# A nanobody against GrpE, swap by swap

The surface this nanobody covers on GrpE, a protein from Candidatus Nomurabacteria, is a patch of strands and loops where prolines and aromatic rings lie among acidic side chains. Every structure and binding outcome here is computed, not measured.

Target: MDENWRKGVEYIYSQMNTVFEEYGVKAVGEVGESFDPVIHQPVEMVPTDKKEEDHKVSSVVQKGYKLGERVLRPARVNLYEYKDGDK

Starting nanobody: QVQLQESGGGLVQPGGSLRLSCAASGSTSSIGLSGWYRQVPGKERELVATISRSGSTRFADSARGRFTISRGNAKNTVYLQMNNLKPEDTAVYYCWSHGRYAEHSVTWGQGTQVTVSS

Numbering is sequential along each chain, with no antibody scheme. Each round makes its swaps in the incumbent, the best design so far, and is judged against it. Residues belong to the binder unless marked as the target's.

## CDR1 and CDR3 along the target's Q41 to M45

Would G32R+H98W be a gain or a loss for binding?

Prediction: A large gain, and both swaps are kept. In CDR1, G32 has no steady contact, while R32 forms a salt bridge with target E44 and packs against target M45. In CDR3, H98 touches only target P42. The larger W98 spans target P42, V43, E44 and M45 and hydrogen-bonds to that proline's backbone. The added coverage and charge pairing plausibly outweigh A102 losing touch with target V43.

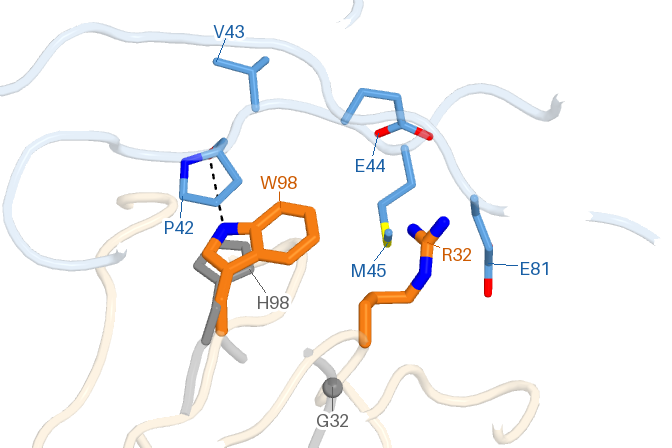
G32R and H98W beside target P42, V43, E44, M45 and E81, with old side chains gray, new ones orange and target residues blue. These views use one predicted model apiece and draw its polar contacts as dashes; a bond that most other predictions lack is treated as absent in the text.

What is the call on G99V+V106I: keep, cut or indifferent?

Prediction: Keep; binding improves, making this the incumbent. CDR3 position 99 has no steady contact either way. V106 rests on target P37, and the longer I106 also reaches target P42. That extra nonpolar contact may help, although E103 and H104 lose backbone hydrogen bonds to target Q41.

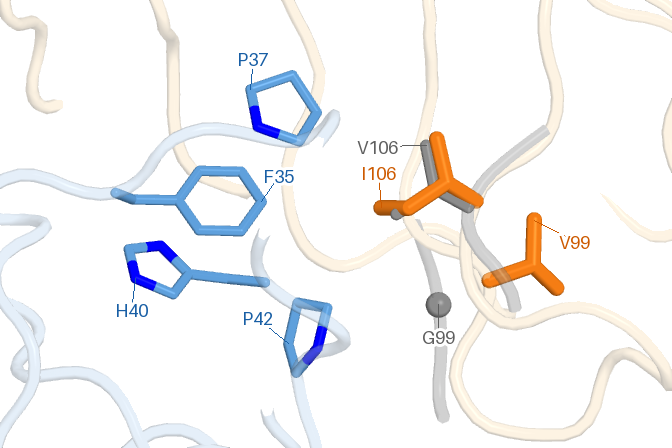
G99V and V106I near target F35, P37, H40 and P42.

How does binding fare with E103G+H104N?

Prediction: Essentially unchanged, so the incumbent stays. Neither original CDR3 residue holds a steady contact. G103 gains a backbone hydrogen bond to target Q41, while N104 only grazes target Q41, P42 and V43, apparently too little to matter.

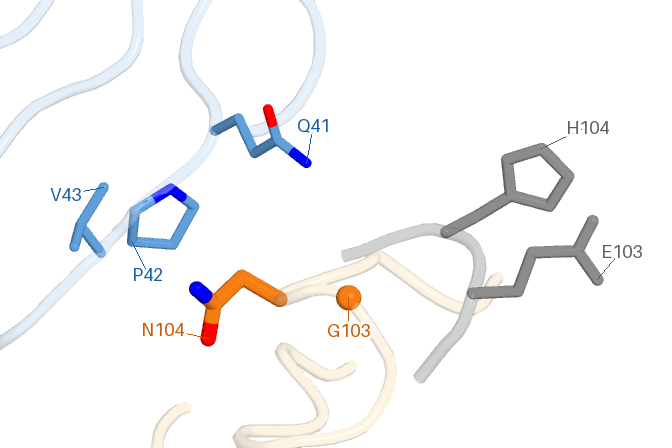
E103G and H104N near target Q41, P42 and V43, with the old binder laid onto the new pose.

## CDR2 and CDR3 across the patch

Is the S56P+S105N variant expected to bind more strongly?

Prediction: No, more weakly, and it is dropped. S56 in CDR2 hydrogen-bonds to target D54 and H55. Proline, with no hydroxyl or backbone NH, merely brushes them. N105 keeps the serine's contact with target Q41 and adds a bond to the backbone of target P42, while framework Y37 loses its bond to target D36. The lost hydrogen bonds may explain the decline.

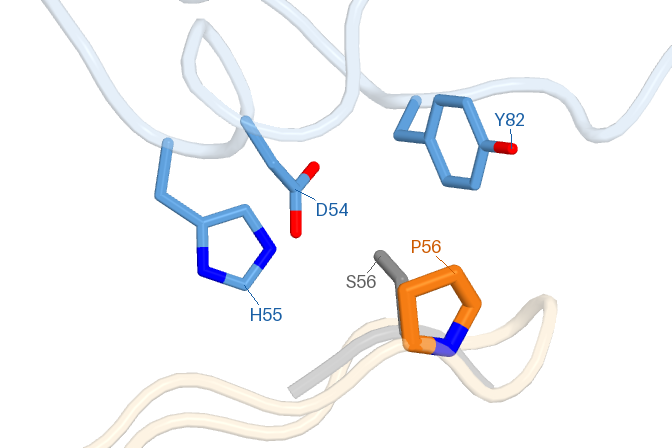
S56P beside target D54, H55 and Y82.

Does S54N+W96I strengthen the binder's hold?

Prediction: No, binding gets far weaker, and both are discarded. In the incumbent, S54 hydrogen-bonds to target E81, and W96 lays its broad ring against target F35 and P37. The variant has no reliable modelled pose, so its contacts cannot show which change is responsible.

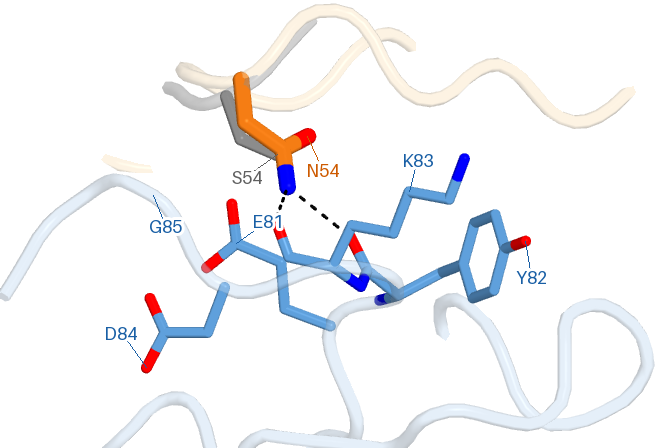
S54N near target E81, Y82, K83, D84 and G85.

Would R100H+S105L hurt the binder's grip?

Prediction: No, binding should hold steady, and the incumbent remains. Position 100 trades its salt bridge with target E44 for a hydrogen bond, and position 105 loses contact with target Q41. New contacts may compensate: E103's backbone bonds to target Q41, and H104 meets target V43.

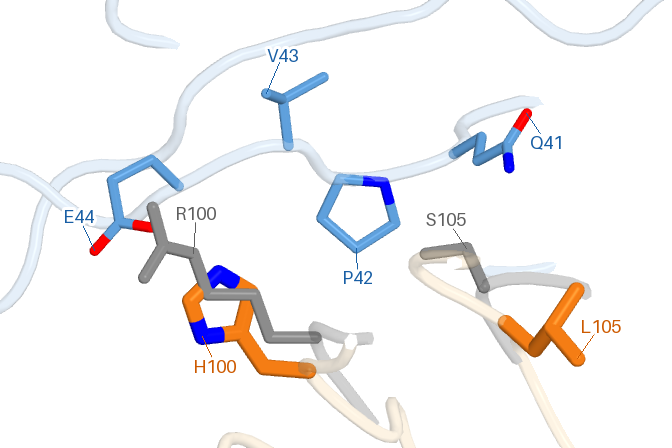
R100H and S105L beside target Q41, P42, V43 and E44.

Would Y101N+H104N be a gain or a loss?

Prediction: A gain, and the pair carries forward. Position 101 has no steady contact before or after, while N104 settles against target P42, a contact H104 lacks. Because H104N brings no gain alongside E103G, its effect may depend on the surrounding loop.

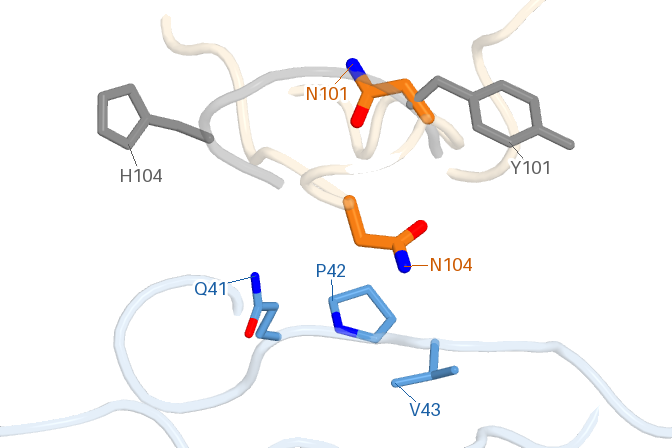
Y101N and H104N near target Q41, P42 and V43, with the old binder laid onto the new pose.

## CDR1 and CDR2 around the target's F35 and H55

Keep, cut or indifferent on R58H+R100K?

Prediction: Indifferent; binding is flat and neither is adopted. R58 in CDR2 hydrogen-bonds to target S34 and leans on target H55 and K56, close to the lysine's like charge. H58 retains only the histidine contact. K100 preserves the bridge to target E44 and adds a bond to the backbone of target V43, while R32 loses a bridge to target E81. These changes may roughly cancel.

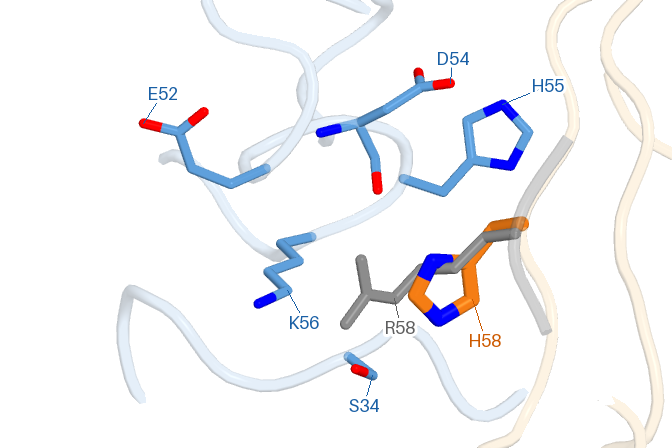
R58H near target S34, E52, D54, H55 and K56.

What is the binding outcome of L33Q+I51Q?

Prediction: Severely impaired, so both are dropped. L33 in CDR1 packs against the rings of target F35 and H55, which polar Q33 only skims. Position 51 loses its faint contact with target H55, S56 loses a bond there, and R32 leaves target M45. Leucine's nonpolar bulk probably suits these rings better.

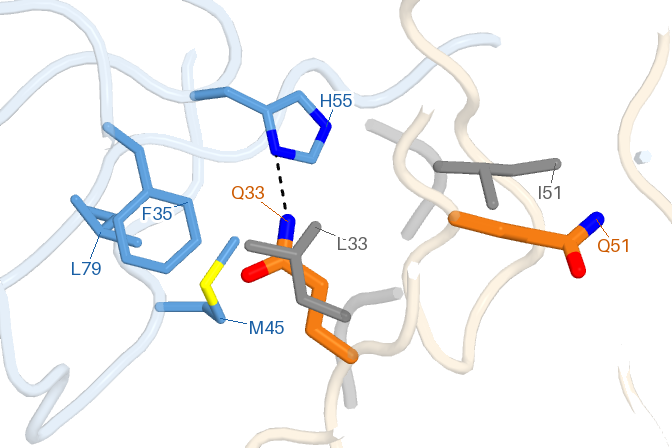
L33Q and I51Q near target F35, M45, H55 and L79.

Is the R32L+R100K variant predicted to bind more strongly?

Prediction: No, it appears comparable, and the incumbent stands. R32 touches target M45 and bridges to target E81, whereas L32 makes no steady contact. Lysine at 100, positive like arginine, maintains the bridge to target E44. R32's contacts therefore seem dispensable in this pairing.

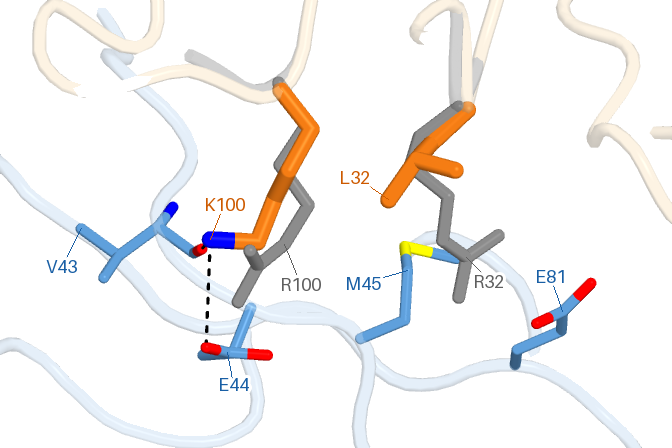
R32L and R100K beside target V43, E44, M45 and E81.

Does L33K+S56T strengthen the hold on the target?

Prediction: No, binding gets much weaker, and the pair is rejected. No trustworthy pose emerges. A charge replacing the leucine against target F35 and H55 could be costly, as could a methyl group added to the serine that bonds to target D54 and H55.

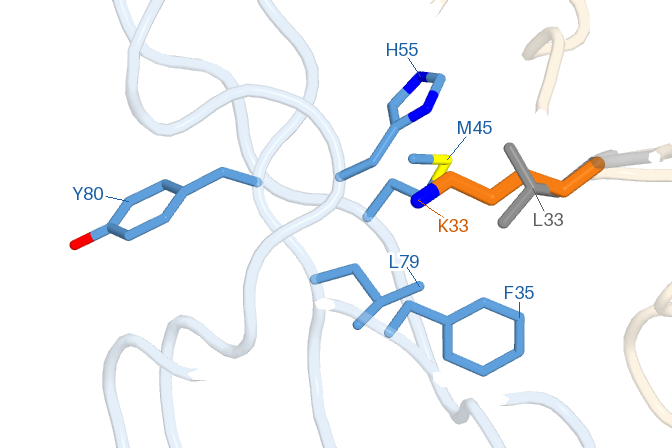
L33K near target F35, M45, H55, L79 and Y80, with the variant laid onto the earlier design's pose.

Would L33N+R58F hurt the grip?

Prediction: Yes, greatly, so neither is kept. N33 still touches target F35 but loses target H55. F58 rests on target S34, giving up arginine's hydrogen bond there and its contacts with target H55 and K56. R32 also leaves target M45. Both swaps withdraw from the same histidine, a plausible cause.

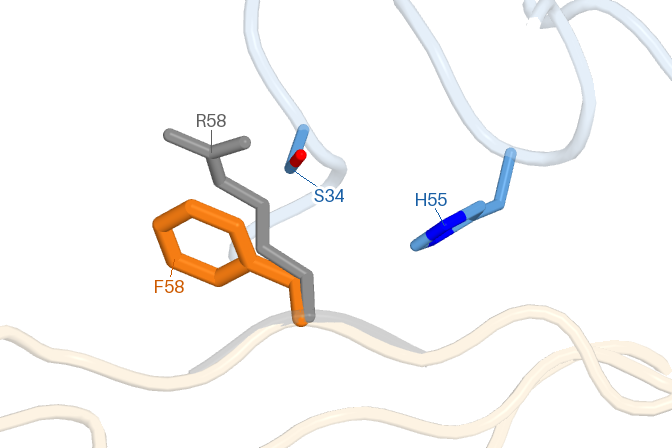
R58F beside target S34 and H55, with the old binder laid onto the new pose.

Would R58K+E103G be a gain or a loss?

Prediction: A loss, and both are cut. K58 still touches target H55 but loses the bond to target S34 and the packing on target K56, whose like charge remains close. G103 loses the backbone bond E103 now makes to target Q41. Keeping repulsion while shedding contacts might explain why this fares worse than the H58 variant.

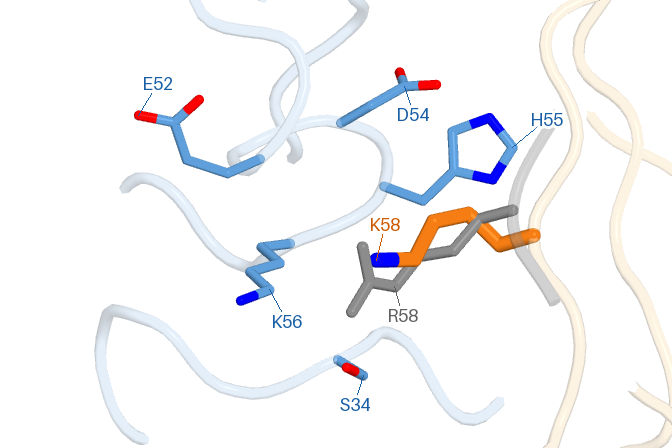
R58K near target S34, E52, D54, H55 and K56.

What is the call on T50S+R100K: keep, cut or indifferent?

Prediction: Keep; binding improves, giving a new incumbent. In CDR2, S50 retains threonine's hydrogen bond to target H55 without its packing. K100 still bridges to target E44 and adds a bond to the backbone of target V43. S54 gains a backbone bond to target E81, and R58 bonds to the backbone of target D54. The smaller serine may let CDR2 settle better, although neither swap is tested alone.

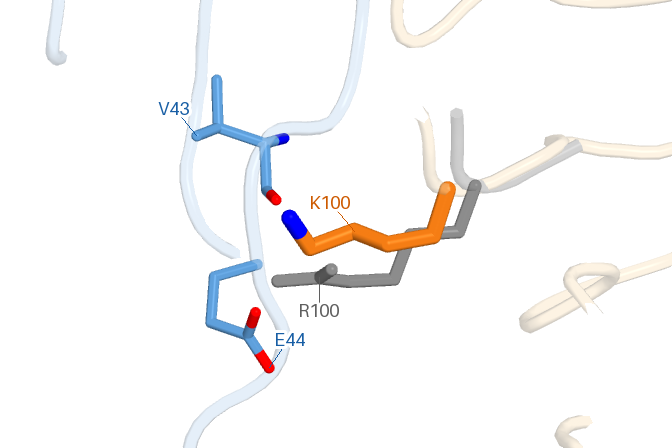
R100K beside target V43 and E44.

How does binding fare with L33G+S50T?

Prediction: Heavily impaired, and the incumbent stays. Lacking a side chain, G33 loses target F35 and scarcely meets target H55. T50 grazes target F35 and lacks serine's bond to target H55. Framework contacts appear, but R32 loses its bridge to target E44 and S52 lets go of target E81. Threonine serves in earlier incumbents, so the missing leucine is the likelier cause.

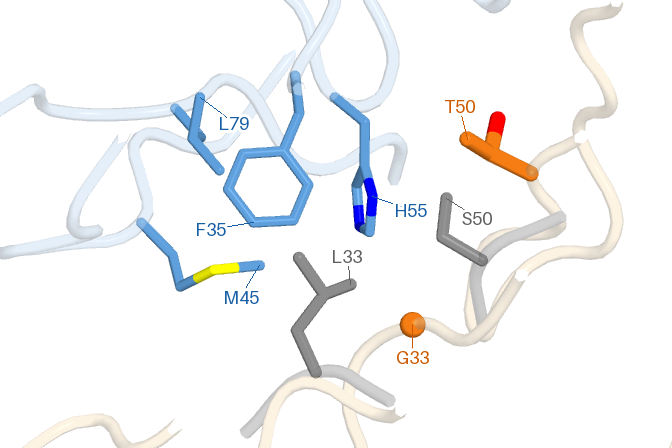
L33G and S50T near target F35, M45, H55 and L79.

## CDR3 and CDR2 at the target's P42 and D54

Is the N104Q+I106D variant expected to bind more strongly?

Prediction: No, far more weakly, and it is discarded. N104 and I106 both pack against target P42, and N104's backbone bonds to target Q41. A carboxylate would plausibly suit that nonpolar ring poorly, but the variant's pose is too uncertain to tell.

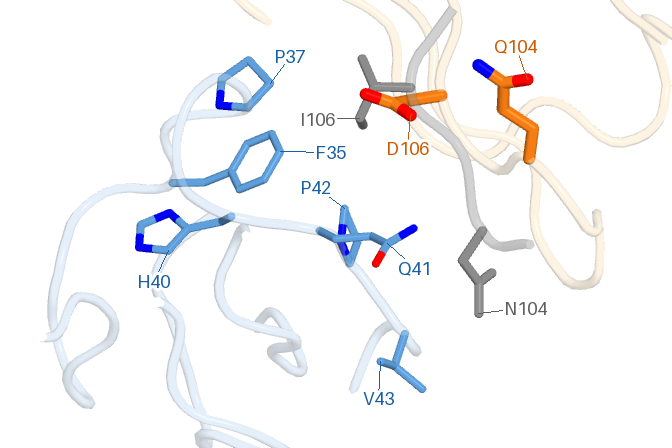
N104Q and I106D near target F35, P37, H40, Q41, P42 and V43.

Does S56H+N104H strengthen the binder's hold?

Prediction: No, binding gets weaker, and both are cut. H56 keeps a backbone bond to target H55 and gains packing and a hydrogen bond at target Y82, but forfeits serine's side-chain bonds to target D54 and H55. H104 leaves target P42 and only brushes target Q41, and S54 loses its backbone bond to target E81. These losses seem to outweigh the gains, which include Y37 bonding to target D36 and I106 touching target P37.

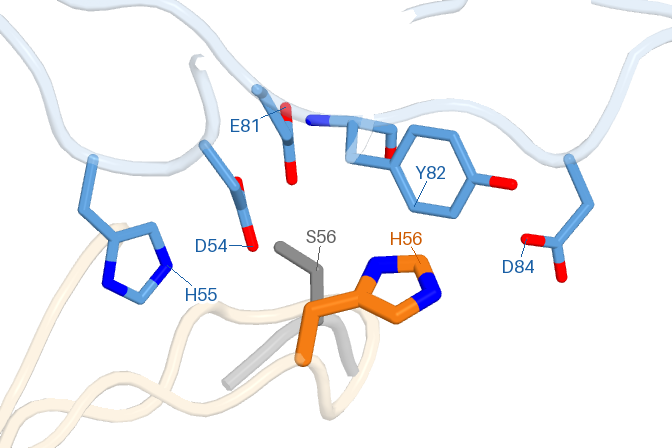
S56H near target D54, H55, E81, Y82 and D84.

## The whole interface

The best design carries G32R+T50S+H98W+G99V+R100K+Y101N+H104N+V106I. It has a confidently modelled interface and is predicted to bind far better than the starting nanobody.

Final nanobody: QVQLQESGGGLVQPGGSLRLSCAASGSTSSIRLSGWYRQVPGKERELVASISRSGSTRFADSARGRFTISRGNAKNTVYLQMNNLKPEDTAVYYCWSWVKNAENSITWGQGTQVTVSS

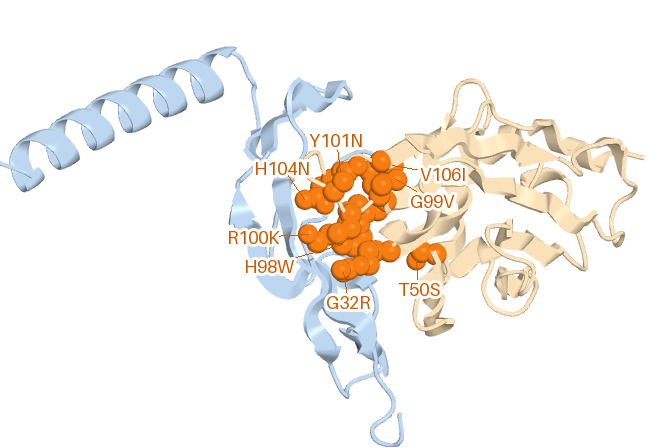
The final complex, with the target pale blue, the binder pale orange and side chains that differ from the start as orange spheres.

Since swaps come in pairs, single-position preferences remain inferences. The predictions favor nonpolar and aromatic cover over the target's rings: L33 on target F35 and H55, W96 on target F35 and P37, W98 along target P42 to M45, and I106 on target P42. Framework Y37, L47 and W108, never varied, also cover target P37.

Around this core, they favor small hydroxyl side chains in CDR2, with S50 and S56 bonding to target H55, S56 also to target D54, and S52 and S54 to target E81. Long side chains R58 and K100 reach target S34 and E44 respectively, and compact N104 fits beside target P42. R32 pairs with target E44 too, though its charge appears optional.

Above all, the predictions argue against polar, charged or absent side chains at 33, since every such variant fares far worse. They also discourage replacing S56 and, with less certainty about the cause, shrinking W96 or putting an acid at 106.